Minibinder variants against a DUF721 domain-containing protein from Pseudomonadota

Target sequence: MRQLIANPSSILYRLLQHSQTLEQLDNWLQASLPIPLQQHCYIANLRNNTLVVHTDSSLWATRLRYLTPELLYRWQQEKSMPTIDKIEIRIRPLGTSIKLSLS

Starting binder: HNHYASKKELIAQLEVIVDALVEAVGKKLAKKAKKLKKKFKRIKGRMSKKIMRALIYEYLYLEDQEDESDESKFLAFMQSVAAVEAYLNQ

A model of the two together, with the target as the first chain:
């Protein structure tokens, strides 16, 4: 949970900055994944050097997990990427459906 | 070749999100649920696409907060909607 702040301007600023950060990470994920896997995964969060990826089914979660060692190695070589030590994969069909409809 | 969601598509997804958050809290926050729906109705046609996408990412982030209750997630999202409304009324 982000820090609660009564000032509406600072809340909006953090909302926009947070979405920009997640969007950038999601772009890197999408560039790294093969089709069709990229169409079933998105970045939900980065916390404690753990990148949290949501997907819409156990099939896609399993396929993504197979790739996680290669993804971590590649992303740790990227100068502009934040430090990422682990990828967590969660099944969130509604959030994944929402995100895919935006692409 | 770029495909970007229209405002209509973004509003539709935000309506799905609002409905999901309201359903999750049920009777516990019934009055605040009505207020969230009213606030969203007031702003949905006035938001930029950038702000709409930011609210969608906020929901996706809140869904990852496994230590947070449905009520806490609802209230955090409502606070974001309120901040957007305040900005639009400037």
């Amino acid at each position: 949970m982000r820090q609660l702040i009564a000032n509406p301007s600072s809340i909006l600023y953090r909302l926009l900055q947070h979405s920009q950060t997640l969007e950038q990470l999601d772009n890197w994920l999408q560039a790294s994944l093969p089709i069709p896997l990229q169409q079933h995964c998105y970045i939900a969060n980065l916390r404690n050097n753990t990148l949290v990826v949501h997907t819409d089914s156990s099939l896609w979660a399993t396929r993504l997990r197979y790739l996680t060692p290669e993804l971590l190695y590649r992303w740790q070589q990227e100068k502009s990427m934040p430090t990422i030590d682990k990828i967590e994969i969660r099944i969130r069909p509604l959030g994944t459906s929402i995100k895919l409809s935006l692409s | 070749h770029n495909h970007y969601a229209s405002k209509k598509e973004l509003i539709a997804q935000l309506e799905v999100i609002v409905d999901a958050l309201v359903e999750a809290v049920g009777k516990k926050l019934a009055k605040k649920a009505k207020k969230l729906k009213k606030k969203f109705k007031r702003i949905k046609g006035r938001m930029s696409k950038k702000i709409m996408r930011a609210l969608i990412y906020e929901y996706l982030y809140l869904e990852d907060q496994e230590d947070e209750s449905d009520e806490s997630k609802f209230l955090a999202f409502m606070q974001s909607v309120a901040a957007v409304e305040a900005y639009l009324n400037q």

All structures and binding effects described here were predicted by computation, and none was measured.

1. Under A20E+L60Q, predicted affinity rose, and both edits were kept. In binder helix 3, L60 had rested against target Y42, G95 and K99, whereas Q60 hydrogen-bonded to the backbone of target A44 as the binder shifted. In helix 1, A20 had grazed target L94 and E20 found no lasting partner. The new hydrogen bond may have helped, but neither edit was tested alone.

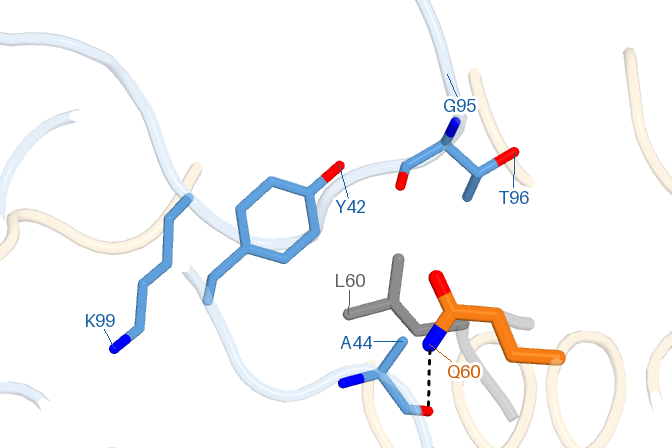
L60Q near target Y42, A44 and K99, with the old side chain gray, the new one orange and target residues blue. Only one of the repeated predictions is pictured each time, with dashes for its possible hydrogen bonds; the discussion ignores those that don't recur across predictions.

2. Binding was evaluated for E58K+A83G, which was predicted to hurt it. K58 lay against target L15 as E58 had. In helix 4, A83 had touched target P8 and I11, which G83 hardly reached. Glycine removes a methyl group and destabilizes helices, a plausible cost, though the charge reversal could also have mattered. Both edits were dropped.

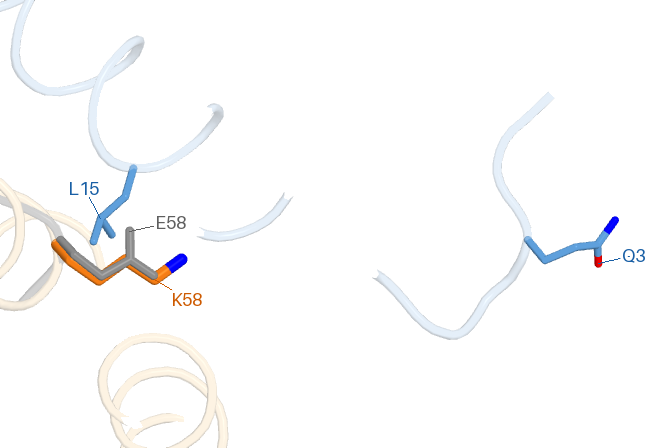
E58K near target Q3 and L15.

3. Introducing Y4N+E58P sharply lowered predicted binding, and the variant was discarded. Binder Y4, in the N-terminal loop, had contacted target I98 and K99, and E58 had met target L15. The variant could not be placed reliably, so its contacts were unknown. Proline lacks the backbone NH that a helix needs and may have disrupted helix 3, although an aromatic contact was removed too.

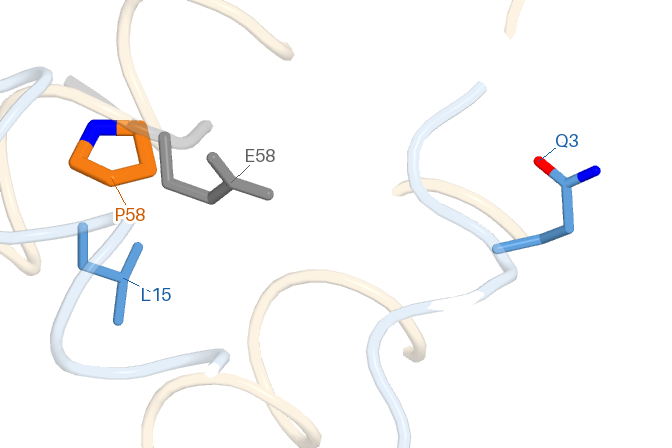
E58P near target Q3 and L15.

4. With Q60Y+Y61N, the complex was predicted to form more readily, and this became the best design so far. Y60 stayed against target A44, extended its ring to target H54 and R92, and hydrogen-bonded to the target T96 backbone. Y61 had touched target R2 and N45, and the smaller N61 added a hydrogen bond to N45. Binder D64 traded its salt bridge with target R47 for a backbone hydrogen bond. Either broader packing or better polar pairing could explain the gain.

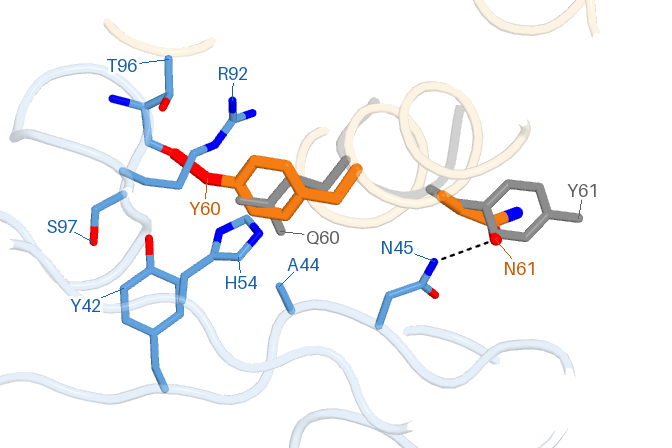
Q60Y+Y61N near target A44, N45, H54, R92 and T96.

5. The predicted affinity for L55I+E58N was essentially unaltered, and the edits were not kept. Binder L55 had only skimmed target L15, and I55 made no persistent contact. N58 preserved the contact that E58 had with L15. This suggested that position 58 did not need a negative charge in this design.

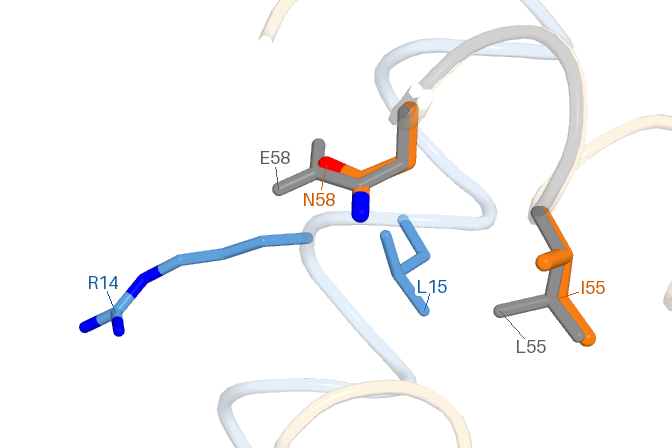
L55I+E58N near target R14 and L15.

6. I56E+V84I left modelled affinity about where it was, and neither edit was adopted. In helix 3, E56 gave up the hydrophobic contact between I56 and target I98. In helix 4, I84 remained as marginal to target L12 as V84 had been. The binder shifted, with its Q13 leaving target S97 and its H1 reaching target Y42. The contacts did not clearly explain why the losses cost so little.

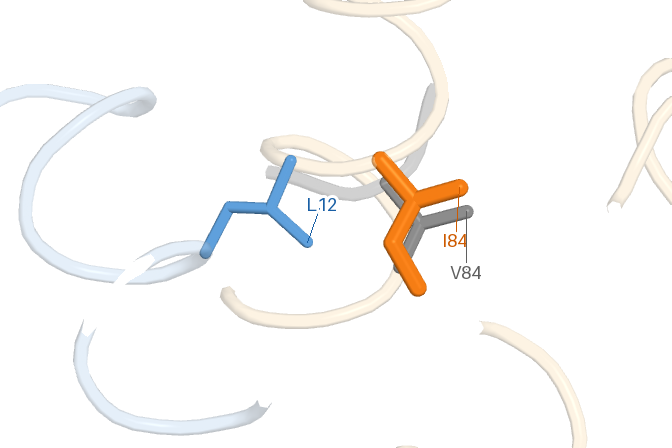
V84I near target L12.

7. Under E9D+R53E, predicted affinity hardly moved, so the best design so far stood. In helix 1, E9 had no regular partner and D9 only brushed target S101 and L102. R53 had formed a salt bridge with target E23, whereas E53 put a like charge beside it and touched target I98. Perhaps that bridge was worth little, or a new hydrogen bond from binder Y4 to target K99 compensated.

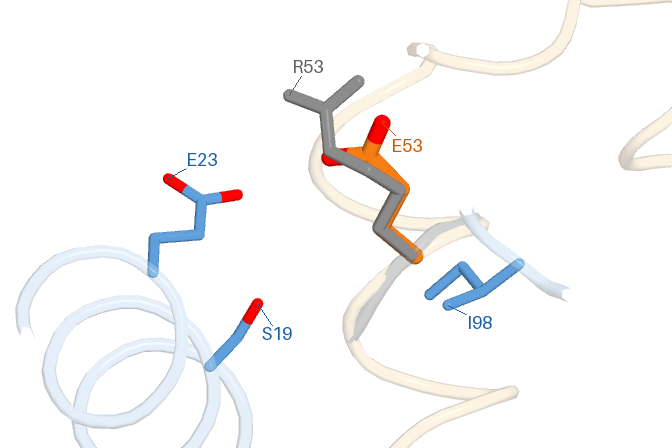
R53E near target S19, E23 and I98.

8. Binding was evaluated for I51W+Y60L, which helped in the prediction, and both edits were carried forward. In helix 3, I51 had scarcely reached target L16, but W51 spread across target L12, L15 and L16. A broad indole ring suits such a leucine patch. L60 gave up the tyrosine's contacts with target H54, R92 and T96 and sat against target A44 and I98. The binder shifted, bringing its A5 and L10 against target S101, while its Q13 hydrogen bond moved from the backbone of target S97 to the side chain. Added hydrophobic burial probably helped, though the edits were not separated.

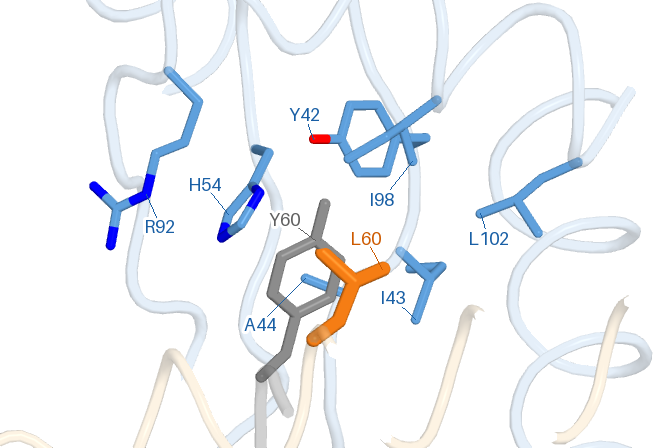
Y60L near target A44, H54, R92 and I98.

9. Introducing A54D+D64M greatly reduced predicted binding, leaving no trustworthy model of the complex. Both positions lay in helix 3. A54 had sat against target L15, where aspartate would press a charge onto a hydrophobic surface. D64 had hydrogen-bonded to target N45 and formed salt bridges with target R47 and R90, which methionine cannot do. Either edit could have been responsible, and both were dropped.

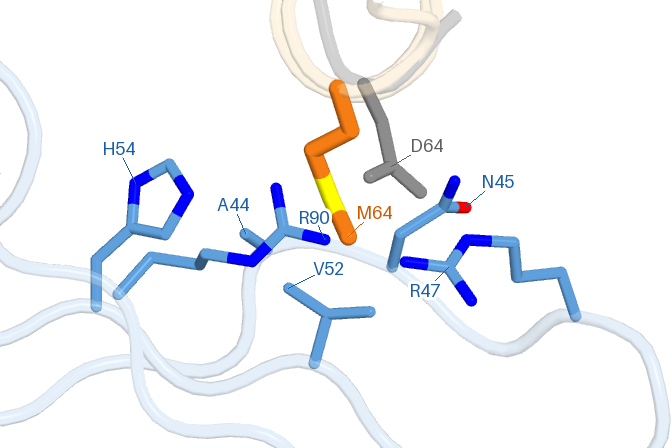
D64M, laid onto the earlier design's pose, near target N45, R47 and R90.

10. With Y57L+D64F, the complex was expected to form far less readily, and the variant was set aside without a dependable binding arrangement. In helix 3, Y57 had spanned target S19, L22, E23 and L102, a surface that leucine would probably cover less fully. Phenylalanine at 64 again removed the carboxylate facing target R47 and R90. The repeated drop pointed toward D64, without isolating it.

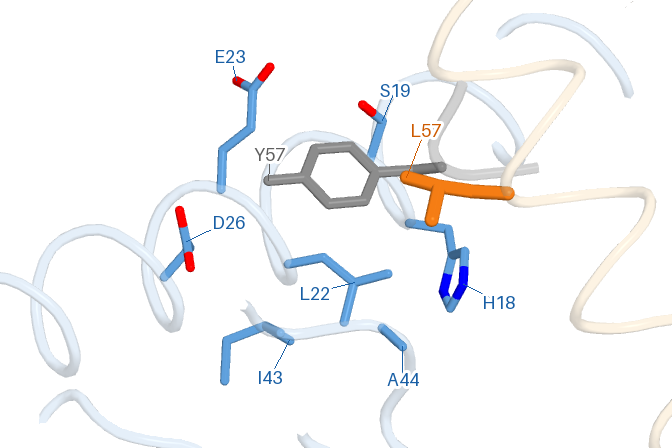
Y57L near target S19, L22 and E23.

11. The computed affinity for E9K+K50H was much the same, and the edits were not retained. K9 leaned on target S101, which E9 had only grazed, while binder A5 lost its contact there. At the start of helix 3, H50 made less contact with target L16 than K50 had. These small exchanges suggested that both positions were peripheral.

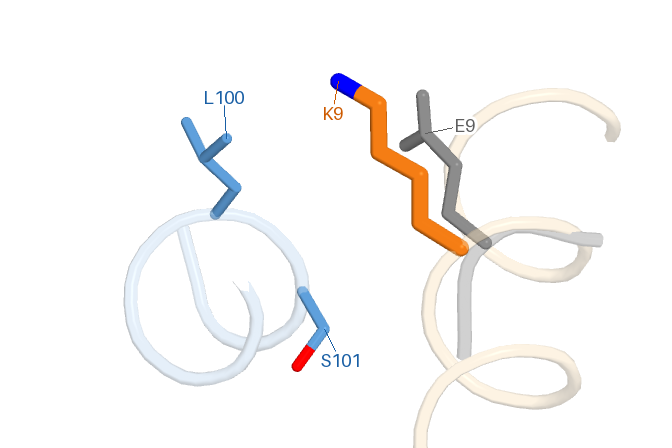
E9K near target L100 and S101.

12. L60W+Q79E lowered predicted affinity and was rejected. W60 lay against target H54 and R92 in place of the leucine's partners, A44 and I98. In helix 4, E79 touched target I11 as Q79 had. The binder shifted, its A5 and L10 left target S101, and its Q13 lost the hydrogen bond to target S97. The bulky ring may have disturbed the fit against the target's C-terminal helix, though the added charge at 79 could have contributed.

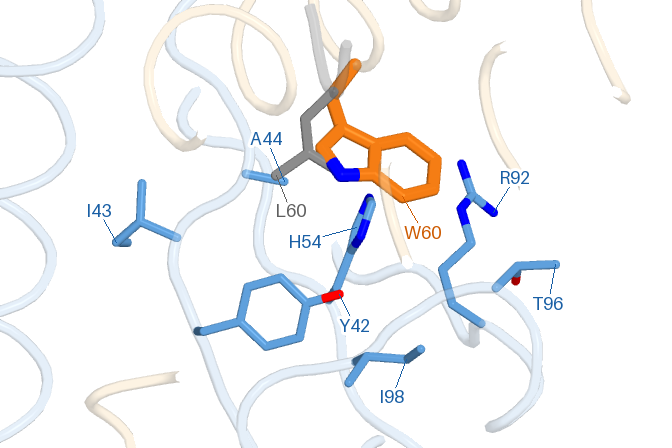
L60W near target A44, H54, R92 and I98.

13. Under K50A+L55F, predicted affinity held roughly steady, and the best design so far was unchanged. A50 lost most of the lysine's contact with target L16. F55, though larger, did not maintain even the faint contact of L55 with target L15, while binder V84 gained one with target L12. As before, positions 50 and 55 appeared tolerant.

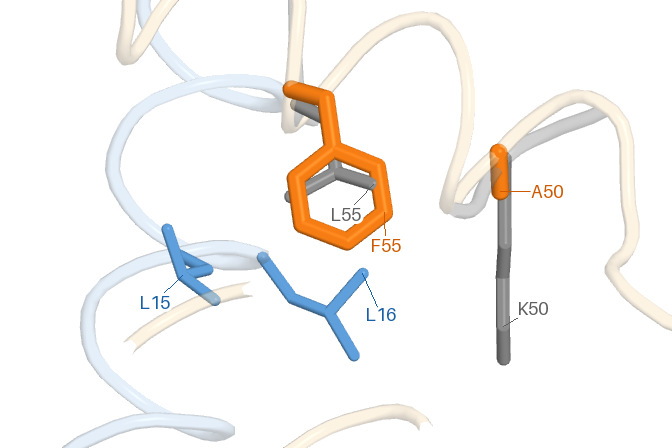
K50A+L55F near target L15 and L16.

14. Binding was evaluated for Y59E+L60A, which was predicted to hurt it severely, and neither edit was kept. Binder Y59 had been marginal to target I98, and E59 stayed marginal. A60 hardly reached target A44 and I98, against which leucine had fitted. The binder shifted, and its A5, L10 and Q13 lost the same interactions as with W60. Alanine probably left the site underfilled, although replacing Y59 may also have affected the binder's own packing.

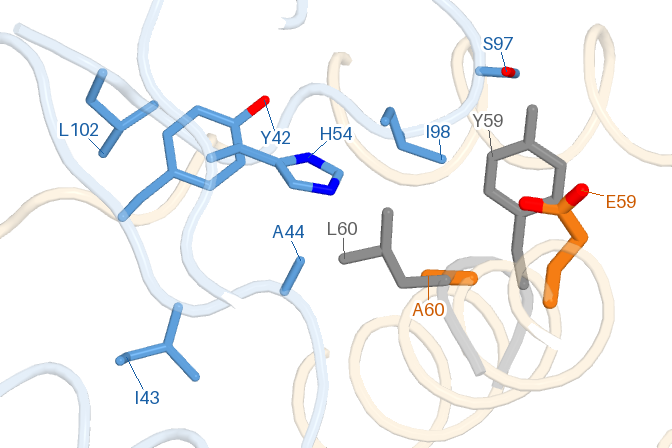
Y59E+L60A near target A44, S97 and I98.

15. Introducing L60D+A83V strongly reduced modelled binding, and the variant was discarded. The binder adopted a different pose, in which D60 left target A44 and I98 for a hydrogen bond with target N45 and a salt bridge with target R47. V83 kept the alanine's contacts with target I11 and L12 and added target P8. The charge at 60 may have drawn the binder toward the site that D64 had occupied, but a role for the bulkier valine was not excluded.

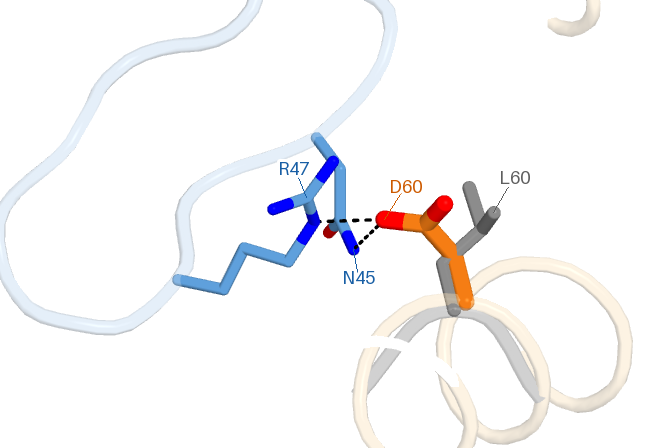
L60D near target N45 and R47, with the old binder laid onto the new pose.

16. With L60Y+S80A, the complex was predicted to form less readily, and the edits were dropped. In helix 4, A80 met target L15 as S80 had. Y60 touched target A44 and H54 but not I98, and the shifted binder again lost the A5 and L10 contacts with target S101 and the Q13 bond to target S97. Tyrosine had been part of a gain when it replaced glutamine, but with W51 present leucine seemed the better fit, assuming S80A did little.

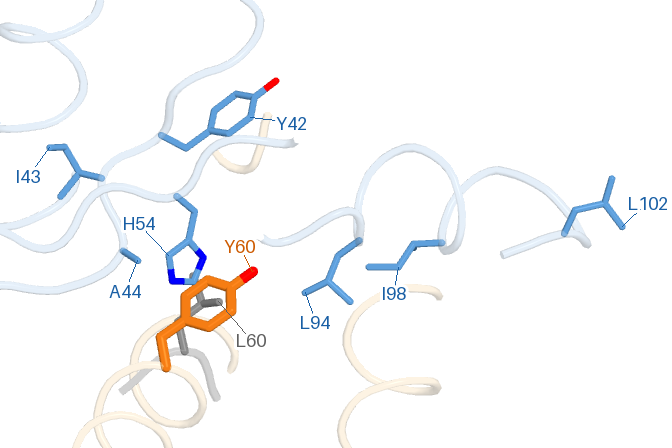
L60Y near target A44, H54 and I98.

The best design overall came from variant 8. It differed from the start by A20E+I51W+Y61N, position 60 having returned to leucine, and was predicted to bind far better, with a confidently modelled interface.

Final binder: HNHYASKKELIAQLEVIVDELVEAVGKKLAKKAKKLKKKFKRIKGRMSKKWMRALIYEYLNLEDQEDESDESKFLAFMQSVAAVEAYLNQ

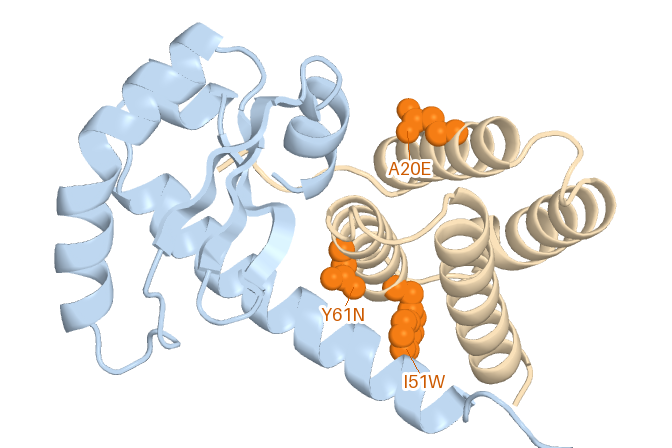
The final complex, with the target pale blue, the binder pale orange and side chains that differ from the start shown as orange spheres.

The predictions favored hydrophobic cover for the target's I11, L12, L15 and L16, supplied by a large aromatic at binder position 51 and small residues at 54 and 83. Binder Y57 covered target S19, L22, E23 and L102. In the final background, position 60 did best with a medium-sized nonpolar side chain against target A44 and I98, an arrangement in which binder A5, L10 and Q13 also held the target's C-terminal helix.

On the target's strands, the predictions favored polar partners: binder N61 for target N45, and an aspartate at binder 64 for target N45, R47 and R90. Binder E63 and E66 added salt bridges to target R92 and R90. Binder positions 9, 50 and 55 appeared forgiving.

Because edits came in pairs, the cautions are inferences. The predictions argued against proline at binder 58, glycine at 83, aspartate at 54, hydrophobic replacements for D64, shrinking Y57, and, once W51 was present, a tiny, acidic or aromatic side chain at 60.